The starting design is a helical minibinder of 93 residues, for which no dependable position on the target is predicted. That target is the nitrogen regulatory IIA component of a Salibacterium PTS system, or possibly one domain of it. All structures and binding changes here are computed, not observed.

Target: MDIEALLHKESVDTSLENTGKEGALEEMAGLLPEKVLSDKQQFLRDVHARENEGSTGIGFGFAIPHAKSSGVKEAAIAVGKSPAGIEWASMDGQPAEVVFLIAVPEESAGDEHLKILQQLSKKMMDETFRSELKQAGTKEAVIDILSGI

Starting binder: MKEDIRKVFEQVKEAGEAVRRAATLERGEELKRKFKNLQMLINLFIGYVSDESKRRLKELKRYLEEKDLGKVRETAEKIIELAEEGIEELERQ

In silico complex, binder last:
Amino acid sequence: MDIEALLHKESVDTSLENTGKEGALEEMAGLLPEKVLSDKQQFLRDVHARENEGSTGIGFGFAIPHAKSSGVKEAAIAVGKSPAGIEWASMDGQPAEVVFLIAVPEESAGDEHLKILQQLSKKMMDETFRSELKQAGTKEAVIDILSGI
Amino acid sequence: MKEDIRKVFEQVKEAGEAVRRAATLERGEELKRKFKNLQMLINLFIGYVSDESKRRLKELKRYLEEKDLGKVRETAEKIIELAEEGIEELERQ
């Protein structure tokens, strides 16, 4: 499964306006095309439910909010960047500068989101990958970096 | 599903081994990086790892802050064992 196949060009925003987690999640869910979300509010509720189990602010300036949701029609990823950082209660105390929002249909095979998370986590261990994403200033740059996954 | 969950535990195991190696070799900057990788994985897969793994991660952070490399190594070993136990449990199903 290729991360590129799940990422739509319109689902990348290199300058998120919101500085809080809830507002950023709302803004990022708005980046997902209508073919992806049948119920944006249900999806956001499910993302918040997952966040309540434990923050997805994984450190290094990254967060990976995600949910399986009945409000999602097909799997997709949105990427949002905030150079100023968004408070995410990360384990290392750093605000999130790059956020991956992962949407997966509730009916999927039960482990599709695990495959996505496994691929991203392997890349997150790579300092070059992290630095390139933080430095990327355009949608095209972000997409190019993720194409190599 | 069973294969994907196995890969999660394998990833956690490998990250724990990297911490143990860095602590054994007394490579402080590498140790910090490897700990952050392990922390990332346990937090990301919080719904799949055991409560004991989460507890051991907190202990590991404390020992790292205290610079007690012996305890860092020992605690990393416990996390490795828990990941191995997770793999073994899946194989019995």

Each mutant alters the working design, meaning the best binder so far, and is compared with it.

## Mutant 1

Leu44Glu puts a charge in the binder's second helix, where no contacts can yet be assigned. Which binds more tightly, mutant or working design?

The working design is predicted to. The mutant also lacks a reliable pose, so contacts cannot explain the loss.

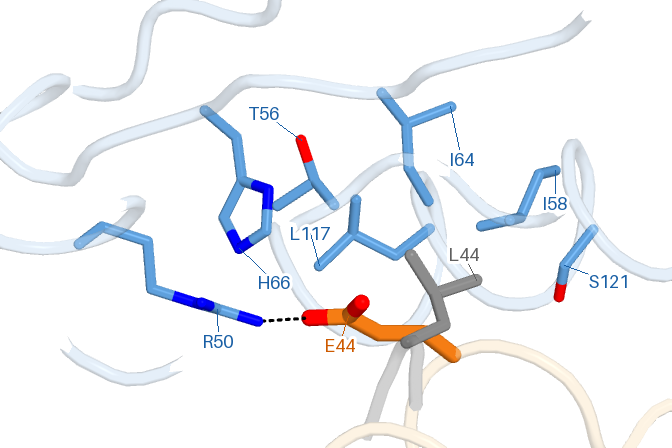
Leu44Glu near target Arg50, Ile58 and Ile64, with the old side chain gray, the new orange and target residues blue. In every panel, a dashed line is a polar contact in that particular model; the text goes by what most predictions agree on, which may be fewer bonds.

## Mutant 2

Were the still unplaced binder to carry Leu44Ile, Ile46Val and, in its third helix, Leu57Asn, how would it fare?

Likely on par with the working design, which stays. The first two substitutions conserve hydrophobic character, but the pose remains too uncertain to interpret.

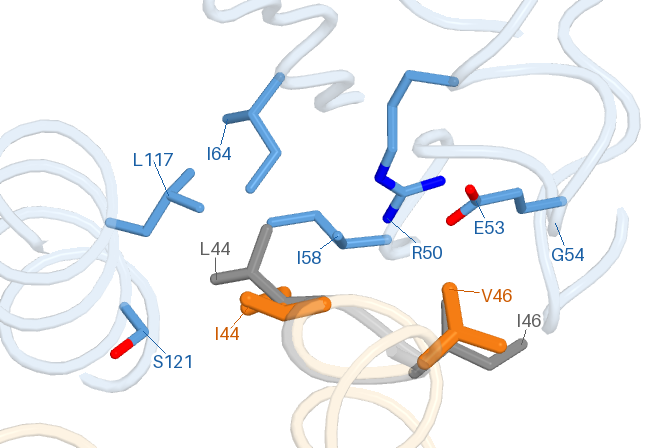
Leu44Ile and Ile46Val near target Arg50, Glu53, Ile58 and Ile64.

## Mutant 3

Val8Lys alters the first helix, and Asn37Met and Tyr48Gln the second, all at positions without established contacts. How does binding change?

They are predicted to erode it and are dropped. With no trustworthy pose, none can be singled out.

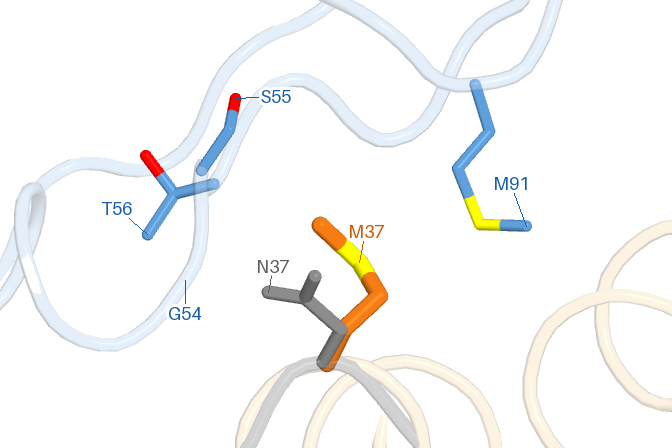
Asn37Met near target Ser55, Thr56 and Met91, with the old binder laid onto the new pose.

## Mutant 4

Met1Gly and Glu26Gly lie in loops and Asp4Ser in the first helix, none with known contacts. A colleague thinks this mutant binds more poorly. Is that so?

No, it is predicted to bind more strongly and becomes the working design. A pose now emerges. Binder Ser4 packs against and hydrogen-bonds to target Asp111, and forms a backbone hydrogen bond with target Gln118. Gly1 grazes target Asp111, while Gly26 makes no lasting contact. Removing an acid beside a target acid may relieve repulsion, though the substitutions are not tested separately.

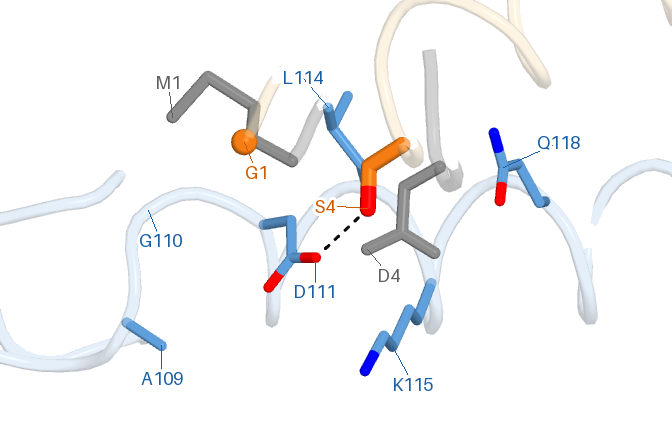
Asp4Ser and Met1Gly near target Asp111, Leu114 and Gln118.

## Mutant 5

Asn43Tyr replaces a second-helix residue that rests on target Met91 and makes a backbone hydrogen bond with target Arg50. Which version binds more tightly?

The working design, by prediction, so Asn43 stays. The mutant sits differently, with Tyr43 against target Leu114 and Gln118. The ring may be too bulky for the original site.

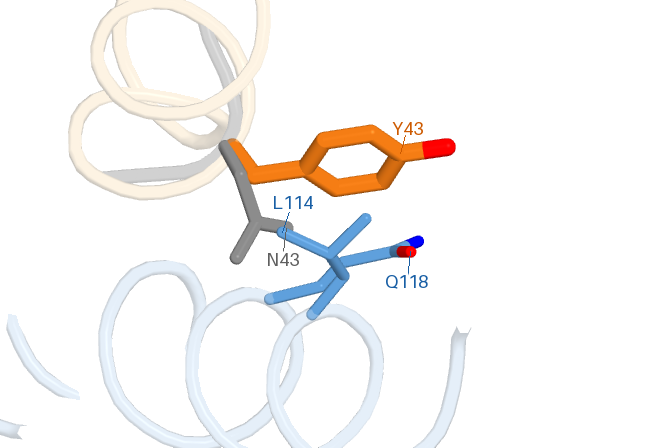
Asn43Tyr near target Leu114 and Gln118, with the old binder laid onto the new pose.

## Mutant 6

Binder Gln39 lies against target Met91. Leu44 packs on target Ile58 and Ile64 and has a backbone hydrogen bond with target Arg50, while Leu57 has no stable contact. How would Gln39Pro, Leu44Phe and Leu57Tyr fare together?

Likely far worse, and they are discarded. The pose is no longer reliable. Proline could disrupt the second helix and phenylalanine could crowd the isoleucines, but their effects cannot be separated.

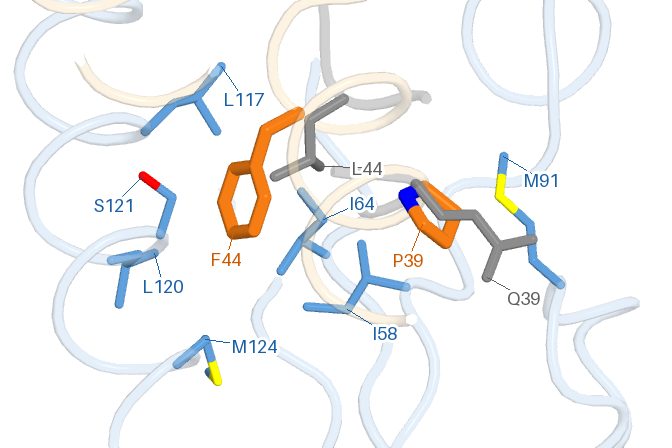
Leu44Phe and Gln39Pro near target Ile58, Ile64 and Met91.

## Mutant 7

Lys7Glu reverses the charge of a first-helix residue that only brushes target Gln118. What does this do to binding?

It boosts predicted binding and is kept. Glu7 likewise just brushes target Gln118, so direct contacts do not explain the gain. An acid may be more welcome than a base near target Lys122.

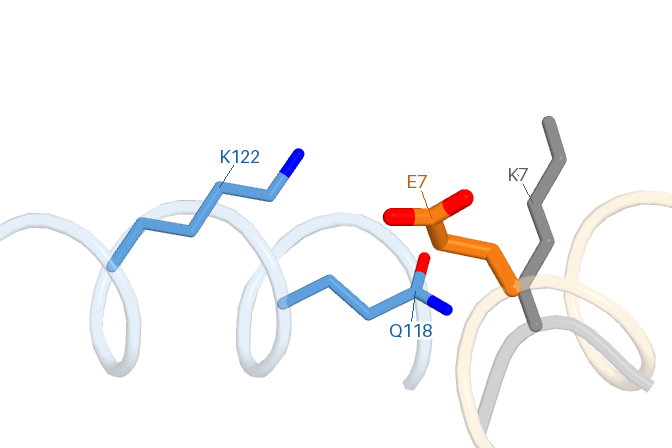
Lys7Glu near target Gln118 and Lys122.

## Mutant 8

Asn43Ala trims the side chain that meets target Met91, at the position sharing a backbone hydrogen bond with target Arg50. Is a colleague right to expect poorer binding?

No, modelled binding is stronger, and Ala43 is carried forward. Both contacts survive. Elsewhere, binder Gln11 now packs on target Gln118, and Lys61 hydrogen-bonds to the backbone of target Met91. Taken with the tyrosine result, this suggests that a small, helix-favoring residue lets the surfaces settle together.

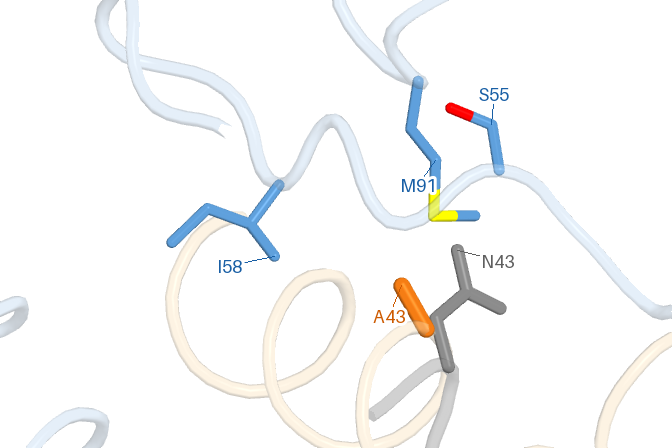
Asn43Ala near target Ser55, Ile58 and Met91.

## Mutant 9

Binder Ile5 and Glu7 lightly touch target Leu114 and Gln118 respectively, and Leu41 packs on target Met125. Which binds more tightly, the working design or a mutant with Ile5Ala, Glu7Leu and Leu41Ile?

The prediction favors the working design, which stays. Ala5 loses its light contact, while Leu7 and Ile41 keep the same partners. Losing the acid at position 7 may contribute, as may altered helix packing.

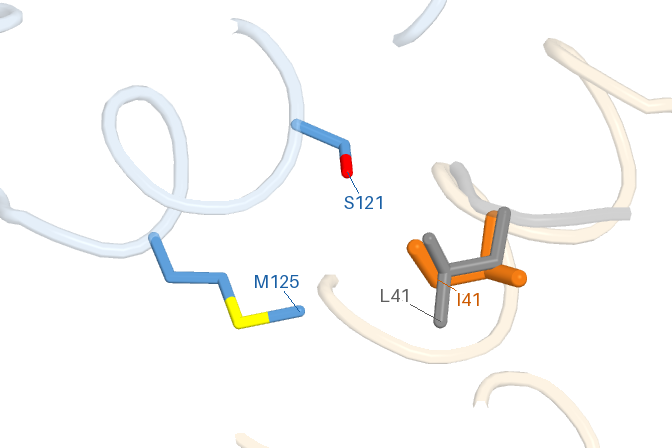
Leu41Ile near target Ser121 and Met125.

## Mutant 10

Binder Glu7 grazes target Gln118, Lys36 rests on target Phe60, and Met40 reaches target Ile58, Ser121, Met124 and Met125. Were the binder to carry Glu7Ala, Lys36Arg and Met40Leu, how would it fare?

Likely far worse, so none is kept. Ala7 still grazes target Gln118, but binder Gln11 stops packing there. Arg36 retains target Phe60 yet approaches the like charge of target Arg130. Leu40 gains target Phe60 and loses target Met125. Repulsion, shorter reach and the missing acid are all plausible costs.

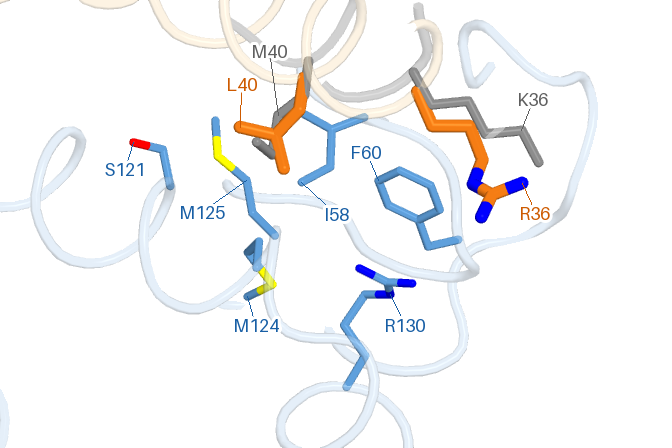
Met40Leu and Lys36Arg near target Ile58, Phe60, Met124, Met125 and Arg130.

## Mutant 11

Binder Phe45 lies against target Leu114, Leu117 and Gln118, Tyr48 against target Leu114, and Glu7 just beside target Gln118. How do Glu7Asn, Phe45Ala and Tyr48Phe change binding?

They sharply erode predicted binding and are set aside. No dependable pose remains. Stripping the Phe45 ring from the leucines is a plausible cause, though this mutant does not isolate it.

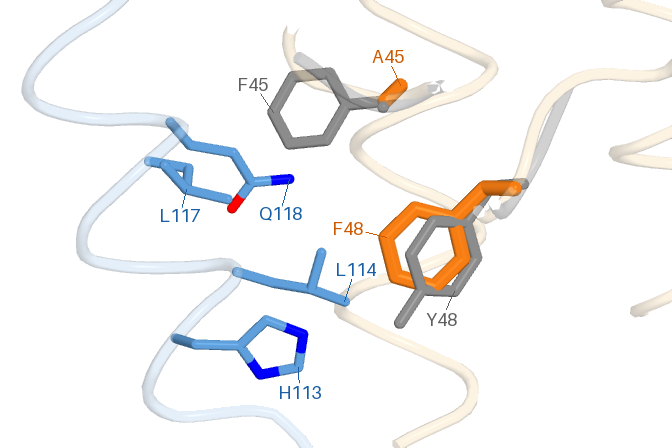
Phe45Ala and Tyr48Phe near target Leu114, Leu117 and Gln118, with the mutant laid onto the earlier design's pose.

## Mutant 12

Arg73Lys changes a fourth-helix residue with no lasting target contact. Does it weaken binding, as a colleague suspects?

No, computed binding is comparable, and Arg73 stays. Lys73 keeps the charge and also remains off the interface, which probably explains the tie. Binder Leu44 loses a contact with target Ser121 at no evident cost.

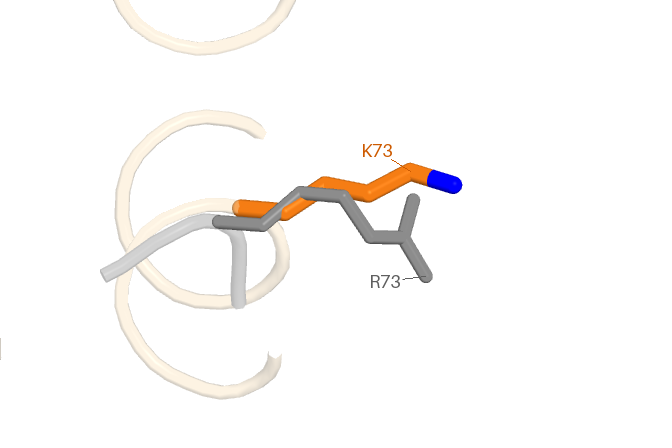
Arg73Lys, with no target residue close enough to draw.

## Mutant 13

Met40Glu puts an acid in place of the side chain nestled among target Ile58, Ser121, Met124 and Met125. Which version binds more tightly?

The methionine version is predicted to, and is retained. The mutant adopts another pose, in which Glu40 forms a salt bridge with target Arg50, hydrogen-bonds to target His66 and touches target Leu114. The original, largely hydrophobic site probably cannot accommodate a charge, and the new polar contacts seem not to compensate.

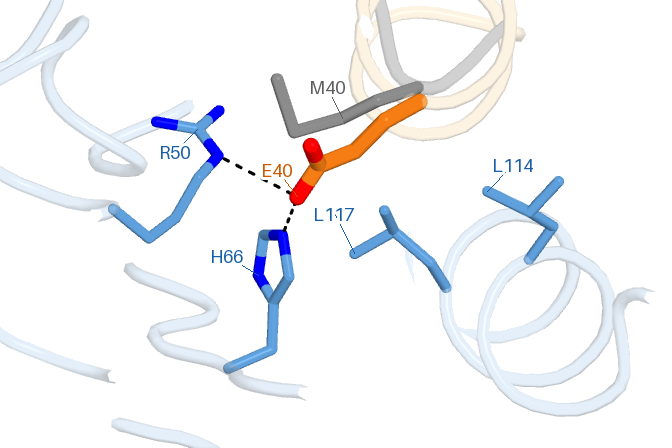
Met40Glu near target Arg50, His66 and Leu114, with the old binder laid onto the new pose.

## Mutant 14

Gly28 in the binder's second helix makes no steady contact with the target. How would Gly28Ala fare?

Likely on par, leaving the working design unchanged. Ala28 also stays clear of the target. Alanine generally suits helices better than glycine, but no benefit shows here.

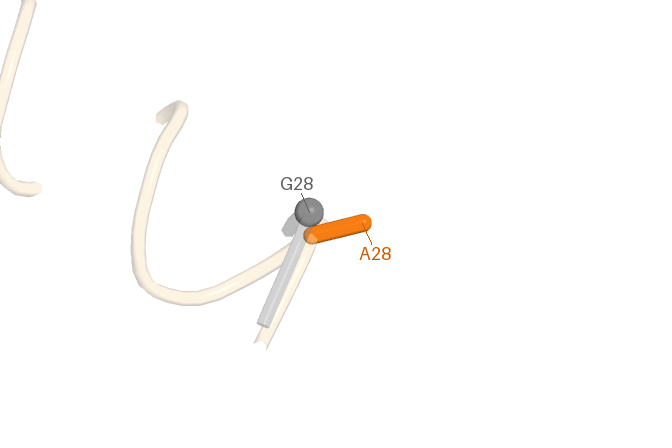
Gly28Ala, with no target residue close enough to draw.

## Mutant 15

Binder Gln11, in the first helix, packs on target Gln118 and hydrogen-bonds to target Ser121. Gly28 and the third helix's Leu64 have no stable contacts. What do Gln11Met, Gly28Ala and Leu64Val do to binding?

They boost predicted binding, and all enter the working design. Met11 gives up the hydrogen bond but packs on target Gln118 and Lys122, and binder Glu7 gains a salt bridge with that lysine. Ala28 and Val64 remain off the interface. Methionine may fit well along the lysine's hydrocarbon stem, but although Gly28Ala alone appears neutral, Met11 cannot be given sole credit.

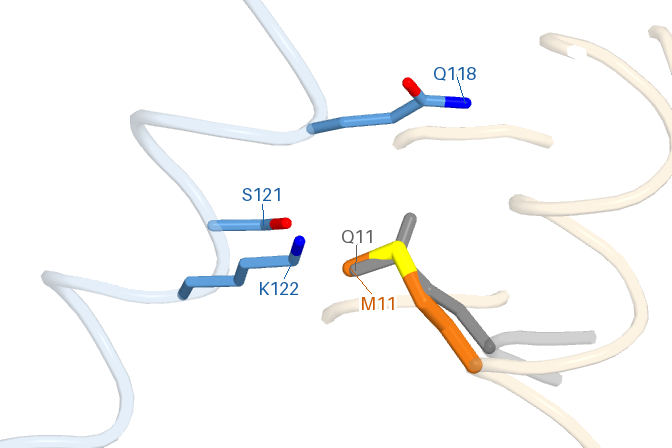
Gln11Met near target Gln118, Ser121 and Lys122.

## Mutant 16

Phe45His changes the ring that packs on target Leu114, Leu117 and Gln118. A colleague thinks binding will suffer. Is that true?

Yes, predicted binding is far weaker, and Phe45 stays. His45 only skims those residues and target Ser121, and binder Val8 loses its packing on target Gln118. A smaller, more polar ring apparently covers the leucines poorly, consistent with the earlier mutant containing Phe45Ala.

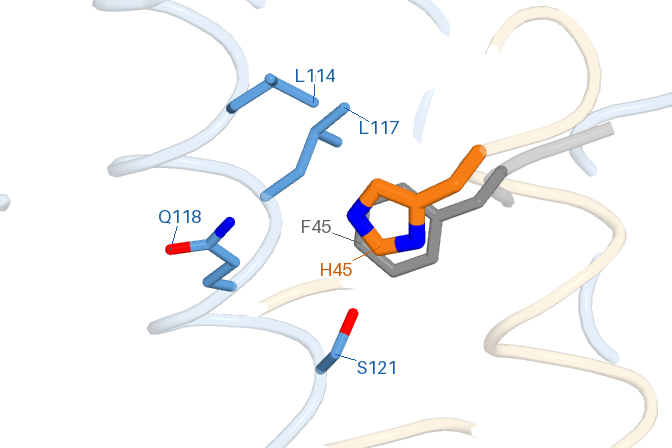
Phe45His near target Leu114, Leu117, Gln118 and Ser121.

## The resulting design

Mutant 15 is the best overall, with a confidently modelled interface and far better predicted binding than the start. It carries Met1Gly, Asp4Ser, Lys7Glu, Gln11Met, Glu26Gly, Gly28Ala, Asn43Ala and Leu64Val.

Final binder: GKESIREVFEMVKEAGEAVRRAATLGRAEELKRKFKNLQMLIALFIGYVSDESKRRLKELKRYVEEKDLGKVRETAEKIIELAEEGIEELERQ

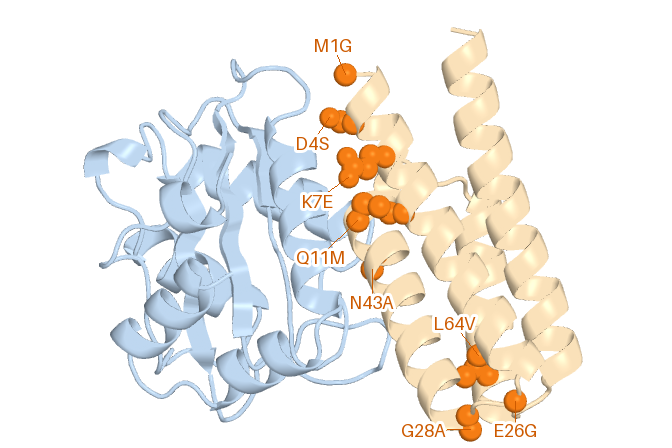
The final complex, with the target pale blue, the binder pale orange and side chains that differ from the start as orange spheres.

## What this target wants

The predictions favor a hydrophobic face on the binder's second helix. Phe45 covers target Leu114 and Leu117, and the long, flexible Met40 reaches target Ile58, Met124 and Met125. Position 43, beside target Met91, does best with a small side chain. Leu44 against target Ile58 and Ile64, Leu41 against target Met125 and Tyr48 against target Leu114 extend this face, though their individual contributions are less certain.

On the first helix, the predictions favor an acid at position 7, near target Lys122. A small polar Ser4 by target Asp111 and a hydrophobic Met11 along target Gln118 and Lys122 also appear suitable, although each arrives with other substitutions.

The predictions disfavor an acid at position 40 or 44, a bulky ring at 43 and a smaller or more polar side chain at 45. More tentatively, they argue against proline at 39 and an arginine at 36 that approaches target Arg130.